Mutating a minibinder against a TfoX N-terminal domain-containing protein

The target is a TfoX N-terminal domain-containing protein from Gammaproteobacteria.

Target sequence: MRVKSSLVIYVSEQLGFLGRISNRAIFGGVGIFCEERLLGIVFEEVLYLHTDKINIADYESRGMPQFKPYPNAFDLTTDHHRVPVEVVQDPEQLKSWGQRSLTASIESARAKQLAGIERVRHLKRKRKKKTPHRG

Starting binder: SEEIEKMNRFMRLAAEWAVEQGTKEATELVQKLLDAALDFAGYPPEVYTFDDFIEDTREEYGGPDYDELEEYVEQQ

All structures and binding effects here are computed predictions that would need experiments to confirm them.

1. L34F is predicted to impair binding severely. In the starting binder, Leu34 on helix 2 nestles against the target's Phe27, Pro69 and Thr78, whereas the mutant has no reliable placement on the target. Phenylalanine is also hydrophobic, so the likely problem is fitting a larger, rigid ring into that space. The starting binder remains the working design.

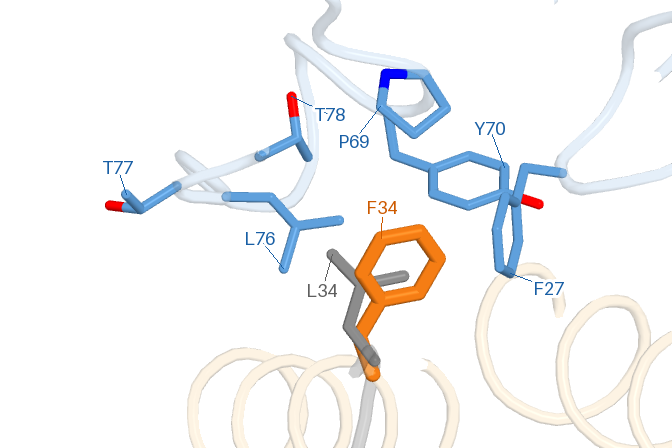
L34F beside target Phe27, Pro69 and Thr78, with the old side chain in gray, the new one in orange and target residues in blue. Throughout, dashed lines are the polar contacts of just the one model drawn; the text counts only contacts that most of the models share.

2. E55P ranks far lower. Glu55 on binder helix 3 forms a salt bridge with target Lys129; proline makes no lasting contact, and the binder docks differently. Proline removes both the charge and a backbone NH, so the lost ion pair, a distorted helix or both could be responsible.

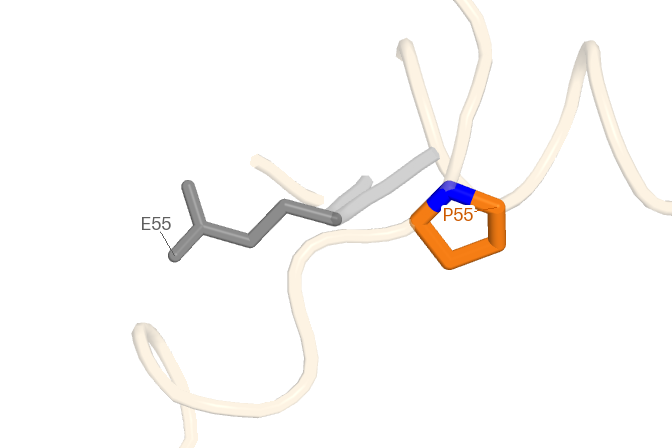
E55P, with the old binder laid onto the new pose and no target residue near enough to draw.

3. With T27S, the modelled interface deteriorates. Thr27 on binder helix 2 only grazes the target's Asp75 and Leu76, and serine similarly grazes Phe74 and Leu76. Farther away, binder Tyr43 loses its backbone hydrogen bond to target Arg24. Such faint local contacts do little to explain why removing a methyl group matters.

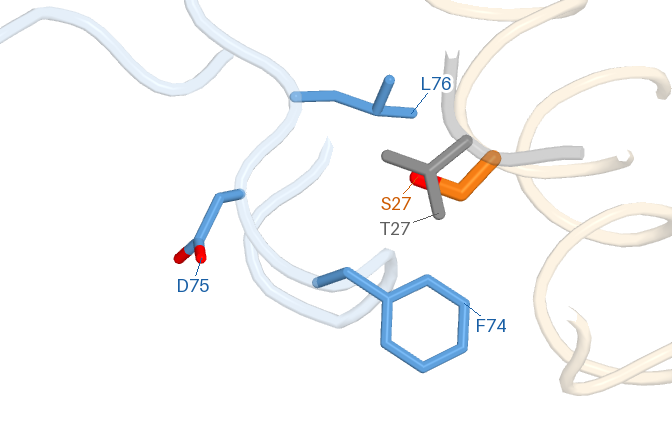
T27S near target Phe74, Asp75 and Leu76.

4. E60D is predicted to be deleterious. Glu60 on binder helix 3 lies just within reach of target Glu118 and Arg119, and the shorter aspartate forms a salt bridge with Arg119. Meanwhile, the backbone hydrogen bond from binder Tyr43 to target Arg24 disappears again. An added ion pair does not guarantee a better design.

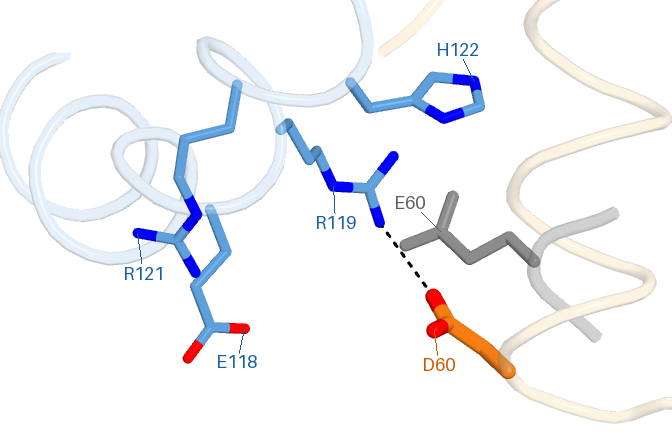
E60D near target Glu118, Arg119 and His122.

5. M11V/V30N/A41P/G42A ranks lower. On binder helix 1, Met11 reaches target Phe27 and Tyr70, but valine reaches only Tyr70. On helix 2, Asn30 keeps the contact with target Leu76, while Pro41 gives up alanine's backbone hydrogen bond to target Arg24 and its packing with Phe33. Position 42 stays peripheral. As the binder shifts, its Arg12 meets target Tyr70, but its Leu34 leaves Thr78 and its Tyr43 loses the bond to Arg24. Thinner hydrophobic packing is a plausible cause, though no one mutation can be blamed.

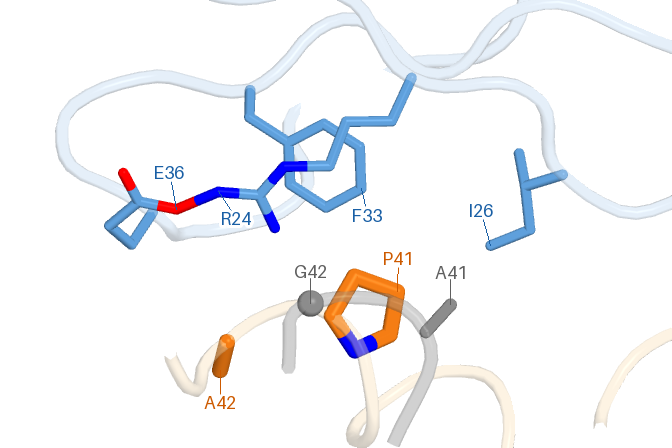
A41P and G42A near target Arg24, Phe33 and Glu36.

6. I4V/L34I/L38M/E55K is predicted to impair binding greatly, leaving no dependable binding mode. It alters binder Ile4, which rests against target Arg24, and both Leu34 and Leu38, which share target Phe27 and Thr78. It also reverses the charge that paired with target Lys129. Altered side-chain shape and charge repulsion are both suspects, and this mutant cannot separate them.

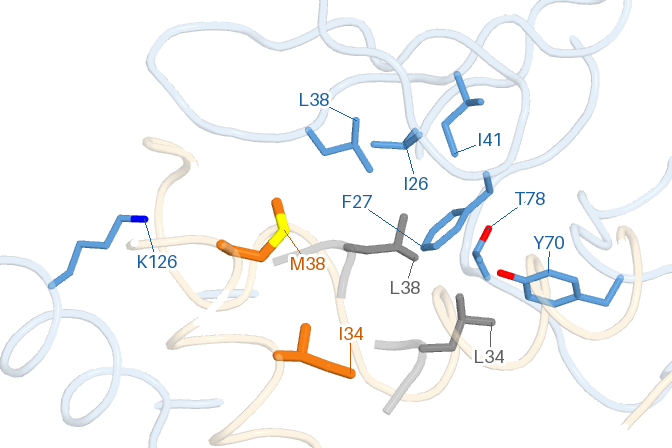
L34I and L38M near target Phe27 and Thr78, with the mutant laid onto the earlier design's pose.

7. I4V alone is predicted to be roughly neutral and is not carried forward. The shorter side chain on binder helix 1 gives up its packing against target Arg24 and just brushes Ala25. That contact therefore seems dispensable, and I4V by itself is unlikely to account for the previous result.

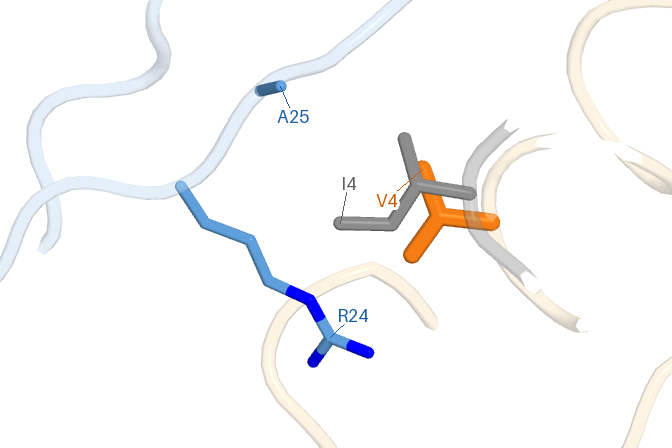
I4V beside target Arg24 and Ala25.

8. The modelled interface deteriorates sharply with V19L. Both valine and leucine at this helix 1 position touch target Ala73, but the mutant sits differently: binder Leu34 loses target Thr78, and binder Ala41 loses its backbone hydrogen bond to target Arg24. The longer side chain may lever the binder away from contacts elsewhere.

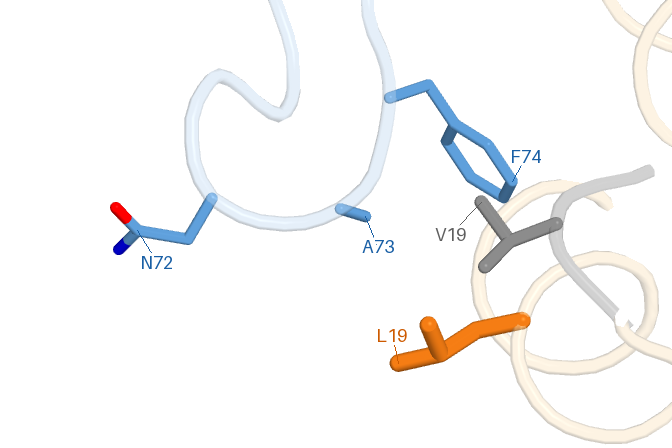
V19L beside target Asn72, Ala73 and Phe74.

9. F40E ranks far lower. Phe40 on binder helix 2 has no persistent contact with the target, yet the glutamate mutant cannot be placed with any confidence. Direct contacts do not explain this. The ring may support the binder's own fold, a job that a charged side chain would do poorly.

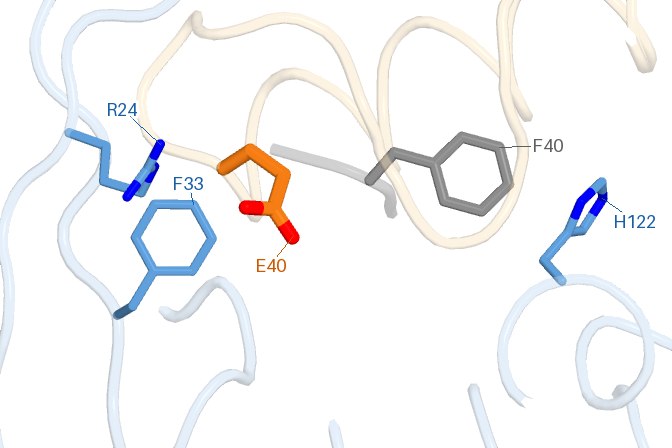
F40E near target Arg24, Phe33 and His122, with the mutant laid onto the earlier design's pose.

10. A36P is predicted to impair binding. Ala36 on binder helix 2 makes no regular target contact, whereas proline touches target Arg119. Binder Met7 and Tyr48 also pick up target Ile26 and Leu123, respectively, while binder Tyr43 loses its bond to Arg24. Proline interrupts helical hydrogen bonding, and that strain may outweigh the added contacts.

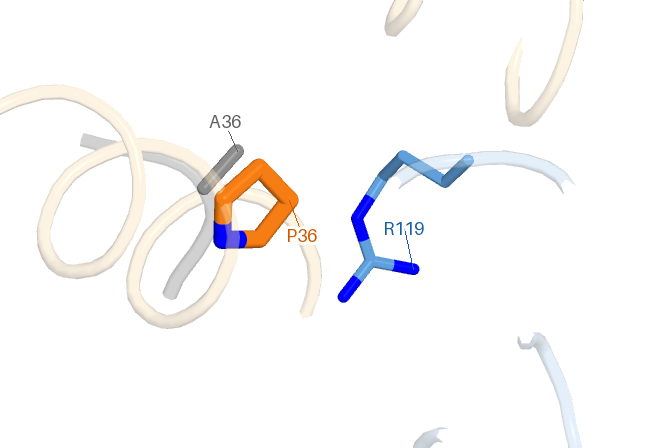
A36P beside target Arg119.

11. A41I ranks about level with the working design and is not kept. Near the end of binder helix 2, isoleucine extends alanine's contact with target Phe33 to Ile26, Phe27 and Leu38. The binder shifts, losing the backbone hydrogen bonds from its positions 41 and 43 to target Arg24. Its Asn8 gains a hydrogen bond to the backbone of target Ala25, and its Asp39 meets target Lys112. Gains and losses appear to cancel.

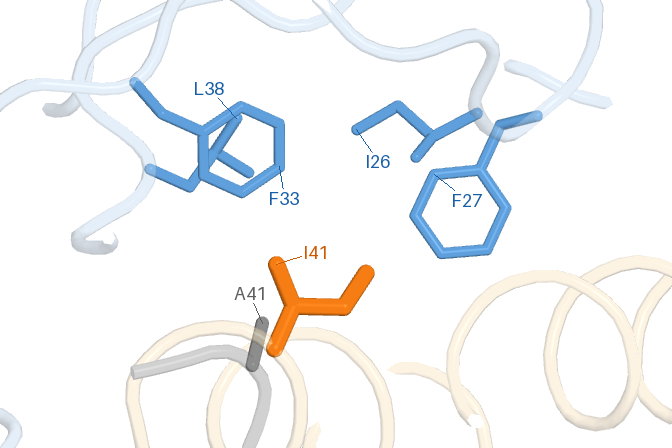
A41I among target Ile26, Phe27, Phe33 and Leu38, with the old binder laid onto the new pose.

12. I4L/V30E/D35N/Y61V is predicted to be strongly deleterious, and no credible complex emerges. In the working design, Ile4 contacts target Arg24, Val30 lies against target Leu76, Asp35 skims target Thr77, and Tyr61 has no consistent partner on the target. Putting a charge beside Leu76 could be costly, as could removing an aromatic ring from the binder's fold, but neither is tested alone.

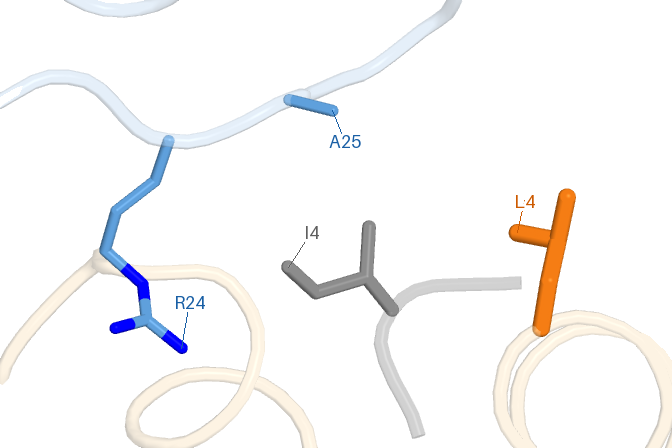
I4L near target Arg24 and Ala25, with the mutant laid onto the earlier design's pose.

13. A41V is predicted to improve binding and becomes the working design. Valine keeps the contact with target Phe33 as the binder shifts. Binder Asn8 gains a hydrogen bond to the backbone of target Ala25, and binder Asp56 pairs with target Arg119. Valine may suit this hydrophobic spot by adding less bulk than isoleucine, although isoleucine touches more residues. The backbone bonds from binder positions 41 and 43 to target Arg24 are lost here too, so losing the Tyr43 bond is a weak explanation for the earlier setbacks.

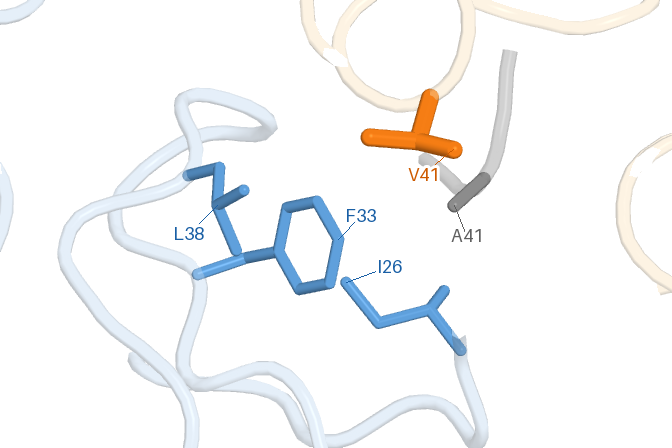
A41V beside target Ile26, Phe33 and Leu38.

14. Q31W ranks far below the new working design. Gln31 on binder helix 2 lies against target Leu76 and hydrogen-bonds to the backbone of Thr77. Tryptophan keeps Leu76 but bonds to the backbone of target Asp75 instead, also pressing against that residue. The binder moves, and its Asp56 loses the salt bridge to target Arg119. The slimmer, flexible glutamine probably fits this loop with less disturbance.

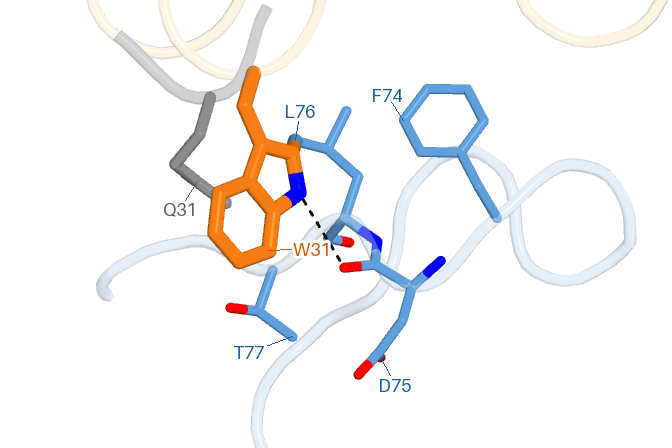
Q31W beside target Asp75, Leu76 and Thr77.

15. With G42E, the modelled interface improves, and the mutation joins A41V in the working design. Gly42, at the end of binder helix 2, has only glancing contact with target Phe33 and Glu36. Glutamate lies along target Glu36, Arg37 and Leu38, forming a salt bridge with Arg37 and a hydrogen bond to the Leu38 backbone. Its reach and negative charge likely let it use polar partners that glycine leaves unengaged.

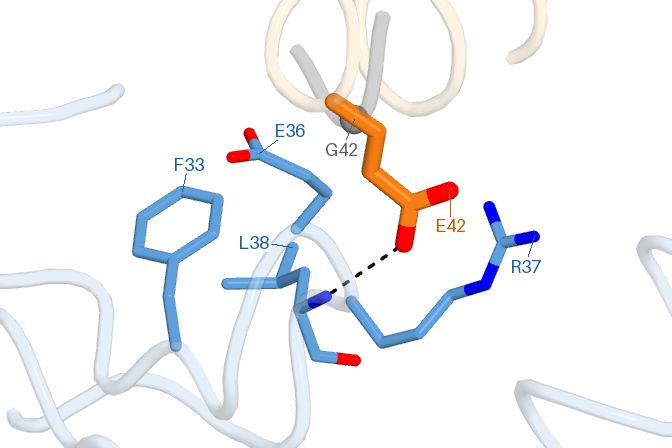
G42E beside target Glu36, Arg37 and Leu38.

16. I4L/Y43Q/Y66F/E68A is predicted to be beneficial, and all four mutations are carried forward. Binder Ile4 by now only skims target Arg24, Ala25 and Ile26, whereas leucine settles against Arg24 and Ile26. Loop position 43 trades a faint contact with target Val120 for one with Leu123, and positions 66 and 68 on helix 4 stay out of the interface. Binder Leu34 also regains target Thr78. Leu4 is a tempting explanation, but the credit belongs to the set, especially as I4L also appears in the much poorer mutant 12.

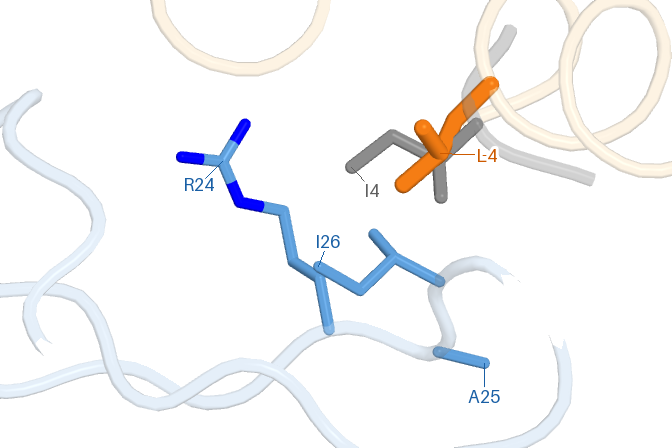
I4L beside target Arg24, Ala25 and Ile26.

17. A15I is predicted to impair binding substantially and is dropped. Ala15 on binder helix 1 sits against target Tyr70, and isoleucine adds Phe74 and Leu76. Binder Ala18 and Thr27 also gain contact with Phe74, but binder Val19 loses target Ala73 and binder Leu34 loses target Pro69. The extra bulk seems to rearrange the packing around this target loop at the expense of a better fit.

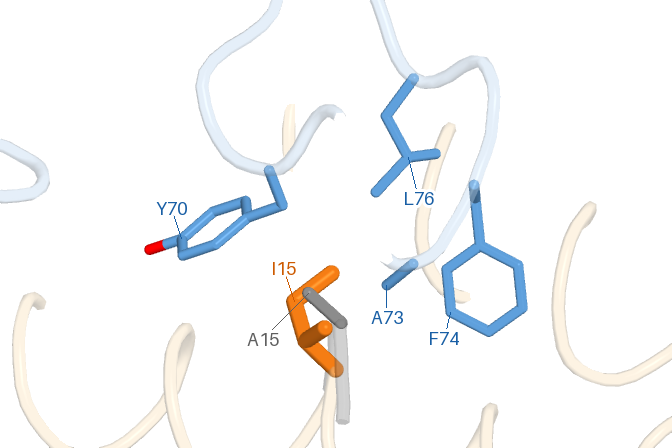
A15I among target Tyr70, Phe74 and Leu76.

The best design overall is mutant 16, which carries I4L/A41V/G42E/Y43Q/Y66F/E68A. It ranks far higher than the starting binder, and its interface is predicted with confidence.

Final binder: SEELEKMNRFMRLAAEWAVEQGTKEATELVQKLLDAALDFVEQPPEVYTFDDFIEDTREEYGGPDFDALEEYVEQQ

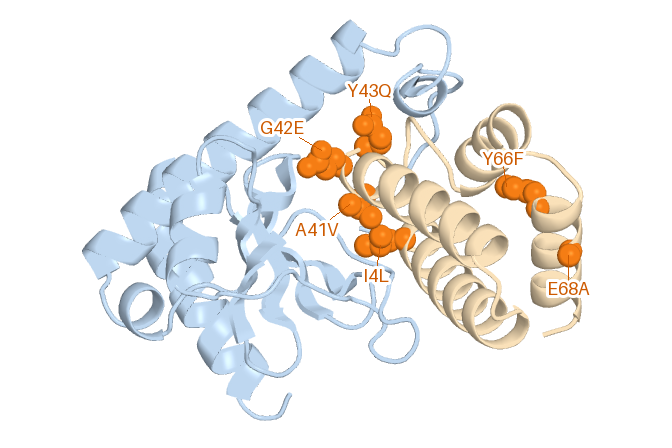
The final complex, with the target in pale blue, the binder in pale orange and side chains that differ from the start as orange spheres.

Against this target, the predictions favor a closely fitted hydrophobic center. Binder Met11, Leu34, Ala37 and Leu38 surround target Phe27, while binder Ala15, Val19 and Val30 meet target Tyr70, Ala73 and Leu76, respectively. Valine is the best residue tried at binder position 41, against target Phe33, and leucine at position 4 fits against target Arg24 and Ile26, though it is never tested alone.

Around that center, the models favor well-placed polar side chains. Binder Asn8 bonds to the target backbone at Ala25 and Phe27, and binder Gln31 does so at Thr77. Glutamate at binder position 42, pairing with target Arg37, has the most direct support. The binder's acidic Asp39 pairs with target Lys112, and its Glu55 and Asp56 with target Arg127, although partners along that basic tail vary between models.

The predictions argue against bulkier residues at binder positions 15, 19, 31 and 34, prolines within the helices, a charge in place of Phe40, and even the conservative T27S and E60D. They favor additions that preserve the central fit, since several mutants gain contacts and still rank lower.